Researcher: The target is a RelE/StbE family mRNA interferase toxin from a type II toxin-antitoxin system of Lactobacillus crispatus: MKRRELRYEEACKKDLKFLSKVDRTIITDVKAAVDILLDYELLPDEYKDHPLQRLYSGYNDFHVRDPEKGEKPDDKNDVVIYKLQNSGKKLLLVRVGSHLKLFHDQYSSK

The starting design is an antibody Fv: VH: QVQLKESGPGLVAPSQSLSITCTVSGFPLSFYGVNWIRQPPGKGLEWLGMIIGSRQTEYNSALKSRLSITKDNSKSQVFLKMNSLQTDDTARYYCAREQTPKLGYRYLAYWGQGTLVTVSA VL: DIQMTQTTSSLSASLGDRVTISCRASHDISNKLNWYQQKPDGTLKLLIYYASSLQSGVPSRFSGSGSGTDYSLTISNLEQEDVATYFCQQGYSSPLTFGGGTKLEIK

In silico complex, binder last:
Amino acid sequence: MKRRELRYEEACKKDLKFLSKVDRTIITDVKAAVDILLDYELLPDEYKDHPLQRLYSGYNDFHVRDPEKGEKPDDKNDVVIYKLQNSGKKLLLVRVGSHLKLFHDQYSSK
Amino acid sequence: QVQLKESGPGLVAPSQSLSITCTVSGFPLSFYGVNWIRQPPGKGLEWLGMIIGSRQTEYNSALKSRLSITKDNSKSQVFLKMNSLQTDDTARYYCAREQTPKLGYRYLAYWGQGTLVTVSA
Amino acid sequence: DIQMTQTTSSLSASLGDRVTISCRASHDISNKLNWYQQKPDGTLKLLIYYASSLQSGVPSRFSGSGSGTDYSLTISNLEQEDVATYFCQQGYSSPLTFGGGTKLEIK
Repeated sequence: MKRRELRYEEACKKDLKFLSKVDRTIITDVKAAVDILLDYELLPDEYKDHPLQRLYSGYNDFHVRDPEKGEKPDDKNDVVIYKLQNSGKKLLLVRVGSHLKLFHDQYSSK
Repeated sequence: QVQLKESGPGLVAPSQSLSITCTVSGFPLSFYGVNWIRQPPGKGLEWLGMIIGSRQTEYNSALKSRLSITKDNSKSQVFLKMNSLQTDDTARYYCAREQTPKLGYRYLAYWGQGTLVTVSA
Repeated sequence: DIQMTQTTSSLSASLGDRVTISCRASHDISNKLNWYQQKPDGTLKLLIYYASSLQSGVPSRFSGSGSGTDYSLTISNLEQEDVATYFCQQGYSSPLTFGGGTKLEIK
């Protein structure tokens, strides 16, 4: 498969900037997952990549972090929302953040 | 079964470049991070960097200007290159695999045996 | 960078003893602390991850404890095969950093 072209929505750039201030390690995790998705059709199962439904049809999300032993789920359950464009030749990163925040924002804006 | 094995030059002169190969088996190299760690004789362990996916790398900032980590997924090999060697680069060099394809919390469940590299005139 | 400190560089004990090896982080690492055993031949093996979780295949006489910045590895009923150097390592942030090691010897 030919490597996809990477694009960022402005909201995703702001999300990444914010996360880099509160947990710089998340940036490495996001880059690692995105690099796989740029060269391969599928992420490893551990990422739980799946298409979103209904109002968010055409988007996918995957989990870069899960709650670790002793951590609160809603604080550390970070996801990436993305969309494939141009018949899969482009990868658009849409948002990155906690699952609760991203789906609340998505739900509220649509 | 997961295995990693380092292969290096043994003896290298100062100012030359070091090349070490980590050959892996028992897992899909394309999805797991592979780290490089070194240990000078009688001293502690120093993390050098990591590669994951096709080309995503992370380096110890103290050594970043001299390091290059690359890989060939089809050959199940990871390569460490270090330029401008000095005698204090003498160490046992290890490759080690991340526990899962998802980085998150970092611990190194699988290690190679290590290869000794001596930098001497 | 997070610095990891093992103030005891070597430790002597008798067979059957209980020994404790300490490790301190310069920053809170939220239990993301691992312990490794290095045999005299240089072979490295993961013993404990996430401060207290025992890696598969490691004898139950090994245990880990601690939180925040202070962590310990305990070896109960010391055996000859436990002659090794023990390293702590933080998995919280890059660069991954190790303690200086504690060499365990049998009297």

How does it sit?

Modeller: Every structure and binding change here is a computational prediction, not an observation. Numbering is sequential along each chain; binder residues carry VH or VL, and the rest are the target's.

CDR-H2 lies against a target helix, with VH Ile52 on Ala32 and VH Ser54 hydrogen-bonding to Asp35, Asp39 and nearby Arg3. VH Phe31 rests on Ile36, Tyr40 and Pro44. From CDR-H3, VH Leu103 also meets Ala32, and VH Lys102 pairs with Asp66. VL Lys32 and VL Tyr50 contact Glu68 in a target loop.

Researcher: Classify VH Ser54Gly/VH Lys102Asp/VL Tyr50Asn as affinity-enhancing, affinity-reducing or neutral.

Modeller: Strongly affinity-reducing in the prediction, with no reliable pose. Glycine lacks the hydrogen-bonding hydroxyl of VH Ser54, aspartate puts a negative charge where VH Lys102 meets Asp66, and asparagine removes the ring against Glu68. Any of these could contribute.

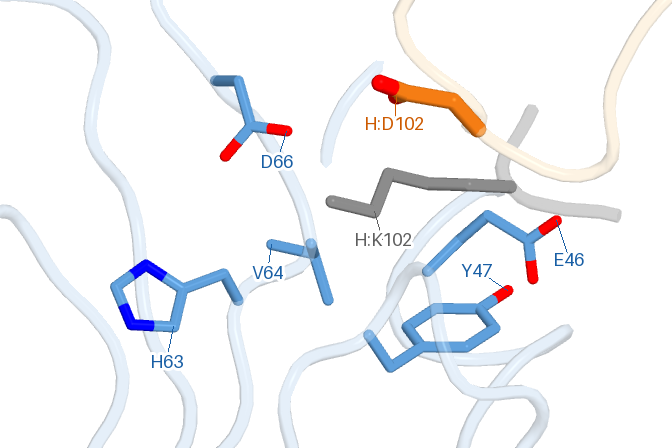
VH Lys102Asp is overlaid on the earlier pose near Glu46, Tyr47 and Asp66, with the old side chain gray, the new orange and target residues blue. The close-ups each come from a single predicted structure, whose polar contacts are dashed; the discussion ignores those that don't recur across predictions.

Researcher: Should VH Arg55Gln/VH Leu103Glu/VH Gly104Arg count as a downgrade from the incumbent, our best design so far?

Modeller: Yes, a large predicted downgrade, without a dependable pose. Glutamine removes a like charge beside Arg3, but glutamate brings charge against nonpolar Ala32, and arginine adds bulk where the glycine backbone bonds to Asp29. Those costs plausibly outweigh any relief.

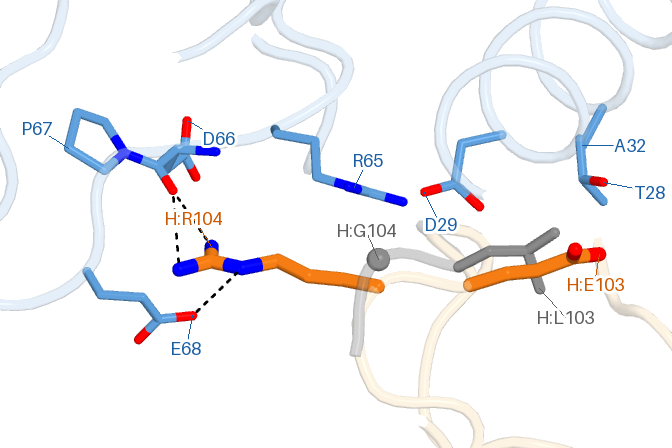
VH Gly104Arg and VH Leu103Glu are shown with Asp29, Ala32, Arg65 and Asp66.

Researcher: Would swapping the incumbent for VH Leu103Val improve our hit?

Modeller: No, a predicted setback. Leucine rests against Ala32, whereas the shorter valine only grazes Thr28, Asp29 and Ala32. VH Gln56 also loses its Asp35 contacts, and framework VH Asn73 its hydrogen bond to Tyr40. Reach seems to matter as well as hydrophobicity.

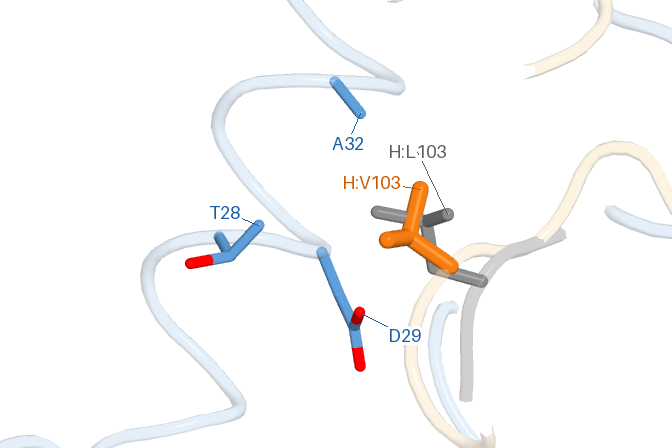
VH Leu103Val is shown with Thr28, Asp29 and Ala32.

Researcher: Would dropping VH Phe31Thr/VL Lys32Glu/VL Tyr50Asn mean missing a better binder?

Modeller: No, predicted binding declines sharply, and the mutant cannot be placed with confidence. It gives up two aromatic rings, one on the Ile36 patch and one on Glu68. It also turns the salt-bridge partner of Glu68 into an acid, which probably repels it.

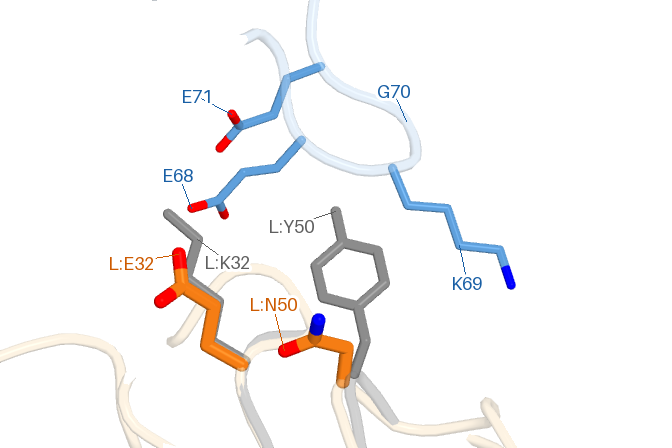
VL Tyr50Asn and VL Lys32Glu are overlaid on the earlier pose near Glu68, Lys69 and Glu71.

Researcher: With VH Phe31Ser/VH Leu103Val/VH Gly104Pro, would the complex be more or less stable?

Modeller: Much less stable, as modelled, with no settled pose. The valine is already unfavorable alone. Serine offers little to the hydrophobic patch, and proline restricts the backbone and removes its amide hydrogen, possibly disrupting the bond to Asp29.

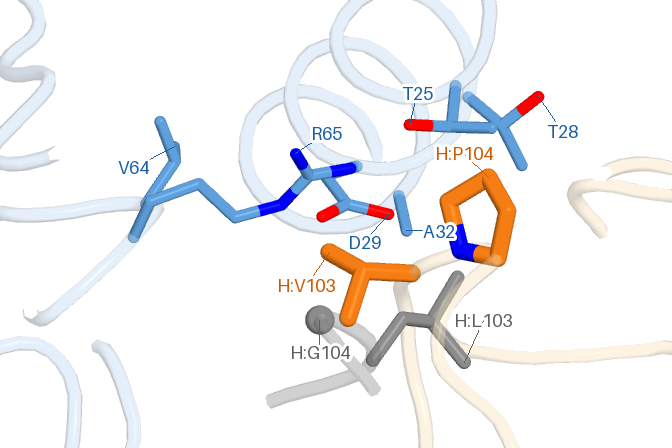
VH Leu103Val and VH Gly104Pro are overlaid on the earlier pose near Thr28, Asp29 and Ala32.

Researcher: Briefly: VH Ile52Ser/VH Glu98Thr/VH Gly104Ser and binding?

Modeller: Predicted to impair it severely, leaving the pose uncertain. One serine replaces the hydrophobic contact with Ala32, and the other adds a side chain beside Asp29. VH Glu98 has no lasting target contact, though it might support CDR-H3. Their effects cannot be separated.

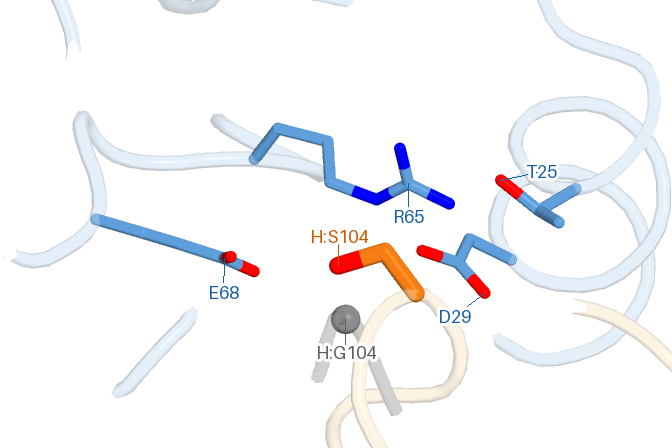
VH Gly104Ser is overlaid on the earlier pose near Thr25, Asp29, Arg65 and Glu68.

Researcher: How would you classify VH Ile52Ala for affinity?

Modeller: Predicted to be strongly affinity-reducing, and no trustworthy pose emerges. Ala32 offers only a methyl group, so the binder probably has to supply the bulk for close packing. Isoleucine does, while alanine would leave a gap.

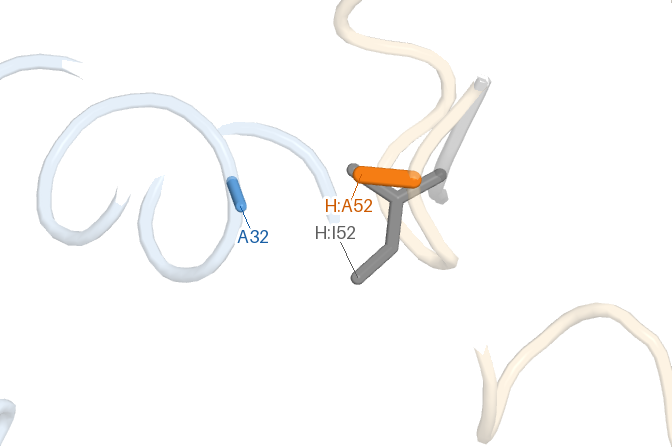
VH Ile52Ala is overlaid on the earlier pose beside Ala32.

Researcher: Is VH Phe31Leu/VH Gln56Asn/VH Tyr105Val an upgrade or a downgrade?

Modeller: A large computed downgrade, with no reliable placement. Leucine stays hydrophobic but lacks the flat ring, and asparagine shortens the side chain lying along Lys31 and Asp35. VH Tyr105 has no consistent target contact, so its part is unclear.

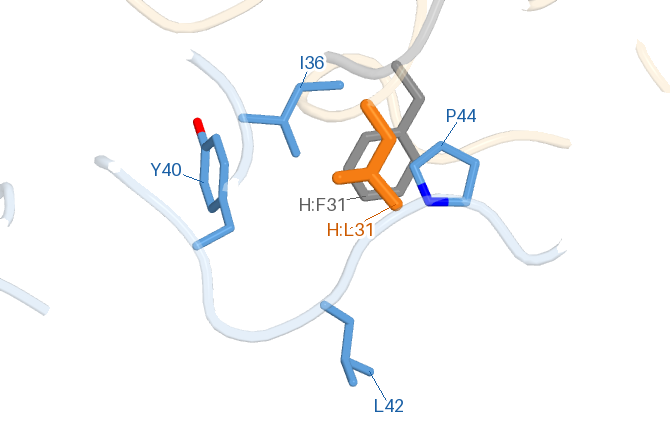
VH Phe31Leu is shown with Ile36, Tyr40, Leu42 and Pro44.

Researcher: Would switching to VH Ile52Trp improve our hit?

Modeller: No, a major predicted setback, without a convincing pose. Tryptophan is hydrophobic but probably too large for the space over Ala32. Together with the alanine mutant, this suggests a narrow tolerance for size.

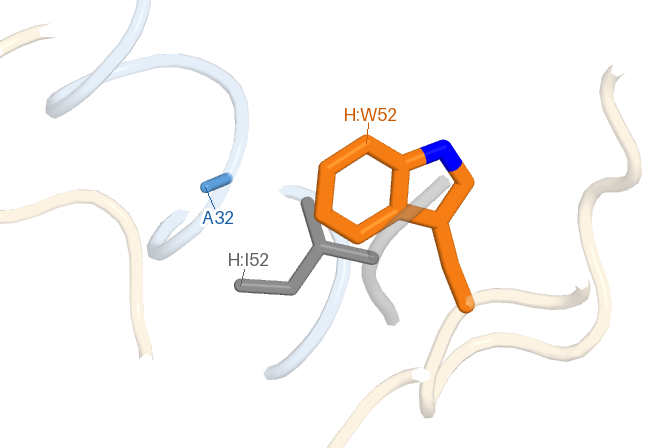
VH Ile52Trp is shown beside Ala32.

Researcher: Would leaving out VH Gln56Tyr mean missing a better binder?

Modeller: Yes, keep it; it is predicted to bind better and becomes the incumbent. Tyrosine retains the packing against Lys31 and Asp35 and the backbone hydrogen bond to Asp35, and adds contact with Ala32. Its broad ring seems to cover the helix more fully.

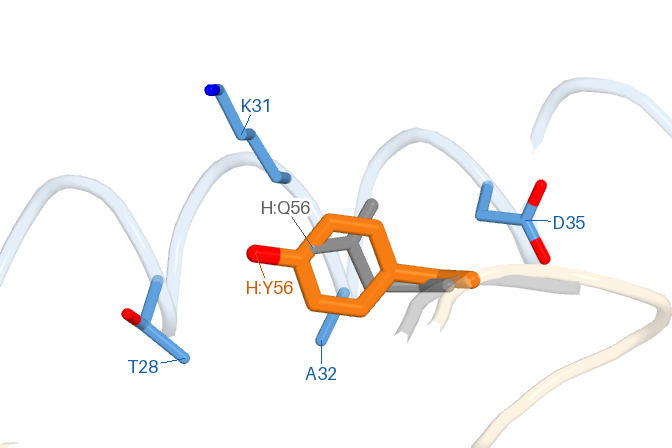
VH Gln56Tyr is shown with Thr28, Lys31, Ala32 and Asp35.

Researcher: Would VH Arg55Trp/VH Tyr56Ala/VH Lys102Ile make the complex more or less stable?

Modeller: Far less stable in the prediction, and the pose is unresolved. Tryptophan puts a bulky ring by Arg3, and alanine removes the ring just gained. Isoleucine cannot reproduce lysine's salt bridge to Asp66 or its hydrogen bonds to the Glu46 and His63 backbones.

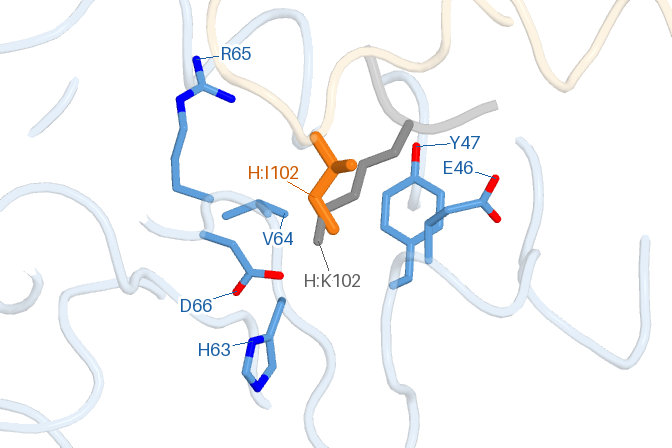
VH Lys102Ile is shown with Glu46, Tyr47, His63 and Asp66.

Researcher: Briefly: VH Tyr107Arg/VL Tyr50Phe/VL Ser94Gln and binding?

Modeller: Predicted to improve it, so all three join the incumbent. VH Tyr107 has no persistent target contact, but arginine there forms a salt bridge with Glu68. VL Phe50 still lies against Glu68, and VL Gln94, like the serine, only brushes Thr28. Meanwhile VL Lys32 loses its bridge to Glu68, and VH Glu58 its hydrogen bond to Thr28. The new charge pair may explain the gain, but no mutant isolates it.

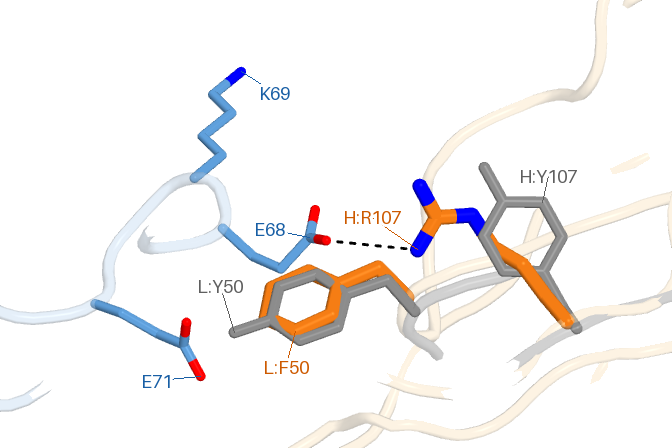
VL Tyr50Phe and VH Tyr107Arg are shown with Glu68, Lys69 and Glu71.

Researcher: Is VH Tyr32Phe affinity-enhancing, affinity-reducing or neutral?

Modeller: Neutral, as predicted by the model, so the incumbent stays. Neither ring at this CDR-H1 position steadily touches the target, which may be why the hydroxyl makes little difference.

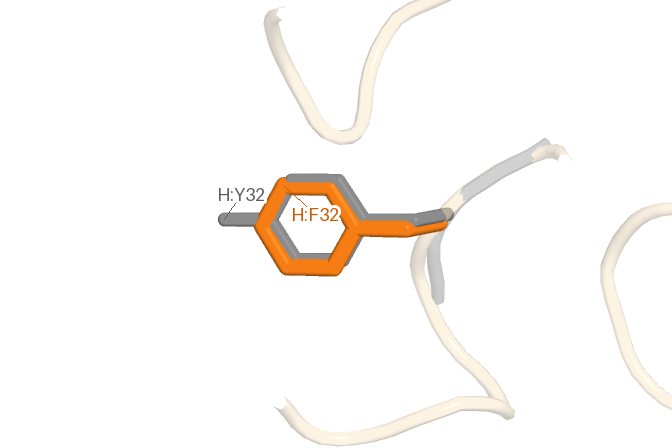
VH Tyr32Phe is shown with no target residue close enough to draw.

Researcher: Should VH Ile52Lys be considered an upgrade or a downgrade?

Modeller: A steep predicted downgrade, with no dependable pose. Lysine would bring a charge into the nonpolar contact with Ala32, where shedding its surrounding water is probably costly.

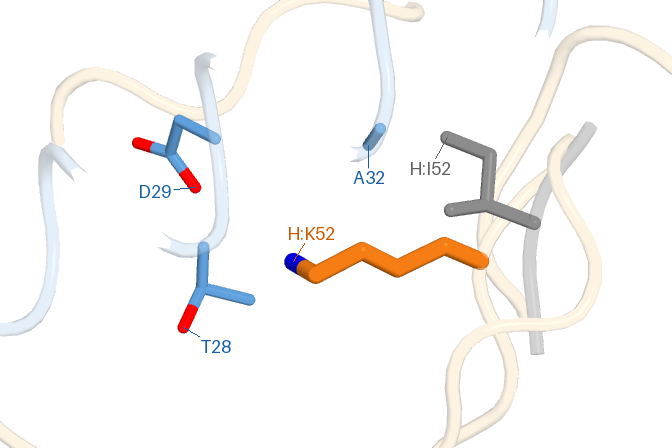
VH Ile52Lys is shown with Thr28, Asp29 and Ala32.

Researcher: Would swapping in VL Ser93Asp improve our hit?

Modeller: No, it is predicted to be a lateral change and is not carried forward. This CDR-L3 serine skims Thr25, while aspartate packs against it and forms a salt bridge with Arg24. The bridge may only repay the cost of taking the charges out of water.

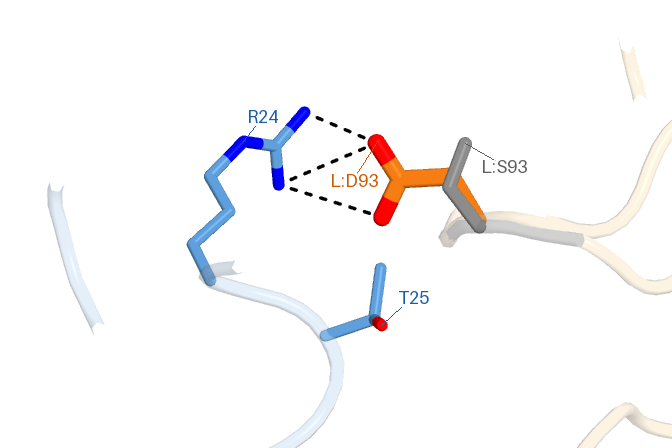
VL Ser93Asp is shown with Arg24 and Thr25.

Researcher: Would dropping VH Tyr56Lys from the panel mean missing a better binder?

Modeller: No, expected binding declines greatly. Lysine keeps the Lys31 and Asp35 contacts, including the backbone bond, but loses Thr28 and Ala32, both covered by tyrosine in the incumbent. It forms no salt bridge with Asp35, so coverage appears more useful here than charge.

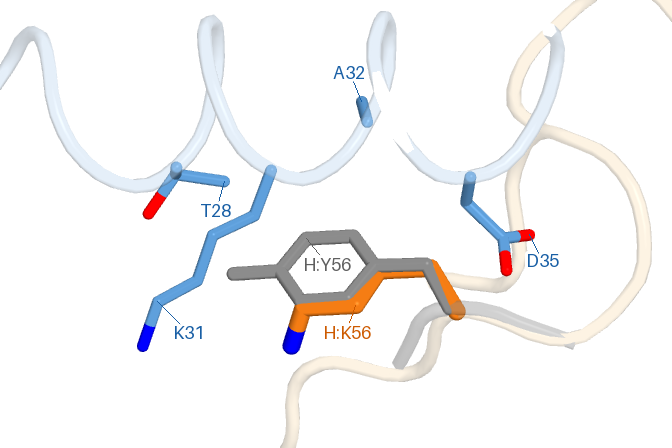
VH Tyr56Lys is shown with Thr28, Lys31, Ala32 and Asp35.

Researcher: If VH Arg55Lys/VH Glu58Tyr/VH Leu103Asn went in, would the complex be more or less stable?

Modeller: Much less stable, by prediction, and the pose shifts. VH Lys55 loses arginine's contacts with Arg3 and Asp35, while VH Tyr58 stays on Thr28. VH Asn103 leaves Ala32 and bonds to the backbones of Val64 and Asp66. VH Phe31 gains contact with Tyr40 and VH Tyr105 bonds to Glu68, but VH Ser54 loses Asp39, VH Asn73 loses Tyr40, and VH Lys102 approaches the like charge of Lys48. The new contacts apparently cannot replace the hold on the helix.

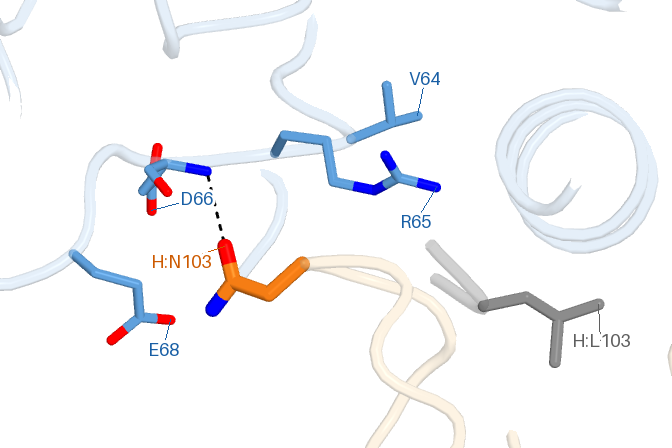
VH Leu103Asn is shown near Val64, Arg65, Asp66 and Glu68, with the old binder overlaid on the new pose.

Researcher: Briefly: VH Ser30Met/VL Ser53Asn/VL Tyr92Ser and binding?

Modeller: Predicted to improve it, making this the incumbent. Methionine keeps serine's contact with Tyr40 and may offer the ring more nonpolar surface. VL Asn53 hydrogen-bonds to the Lys69 backbone, where serine has no steady contact. VL Ser92, like the tyrosine, only grazes Thr25, and VH Ser54 loses one hydrogen bond to Asp35. The credit belongs to the three replacements together.

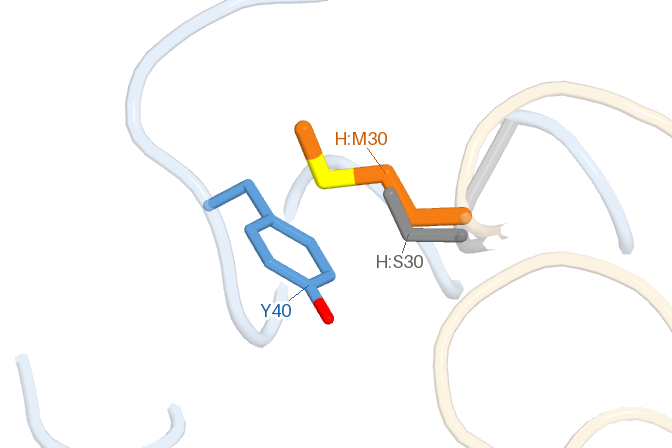
VH Ser30Met is shown beside Tyr40.

Researcher: Which design is best overall?

Modeller: This incumbent, which has a confidently modelled interface and is predicted to bind far better than the start. It carries VH Ser30Met/VH Gln56Tyr/VH Tyr107Arg and VL Tyr50Phe/VL Ser53Asn/VL Tyr92Ser/VL Ser94Gln.

Its sequence is: VH: QVQLKESGPGLVAPSQSLSITCTVSGFPLMFYGVNWIRQPPGKGLEWLGMIIGSRYTEYNSALKSRLSITKDNSKSQVFLKMNSLQTDDTARYYCAREQTPKLGYRRLAYWGQGTLVTVSA VL: DIQMTQTTSSLSASLGDRVTISCRASHDISNKLNWYQQKPDGTLKLLIYFASNLQSGVPSRFSGSGSGTDYSLTISNLEQEDVATYFCQQGSSQPLTFGGGTKLEIK

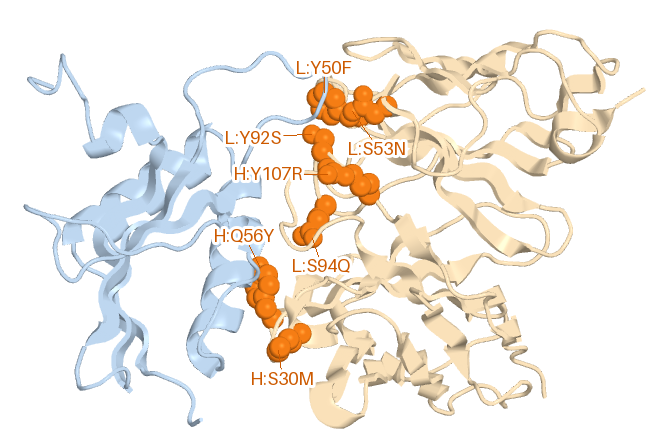
The whole final complex is shown with the target pale blue, the binder pale orange and side chains that differ from the start as orange spheres.

Researcher: What does this target want from a binder?

Modeller: The predictions favor close, uncharged packing on the helix around Ala32. Single replacements support a medium-sized hydrophobic side chain at VH Ile52, the reach of VH Leu103 and a broad ring at VH Tyr56.

The remaining preferences rest on combined replacements and are less certain. They favor aromatic VH Phe31 on Ile36 and Pro44, VH Met30 on Tyr40, and small VH Ser54 and VH Gly104 bonding to the helix's aspartates. The acidic loop suits positive VH Lys102 at Asp66 and VH Arg107 at Glu68, with the VL Phe50 ring alongside and VL Asn53 bonding to the Lys69 backbone.

The predictions argue against shrinking, enlarging or charging VH Ile52, shortening VH Leu103, trading VH Tyr56 for lysine, and probably placing acids opposite Asp66 or Glu68. An extra salt bridge at the edge, as with Arg24, need not improve predicted binding.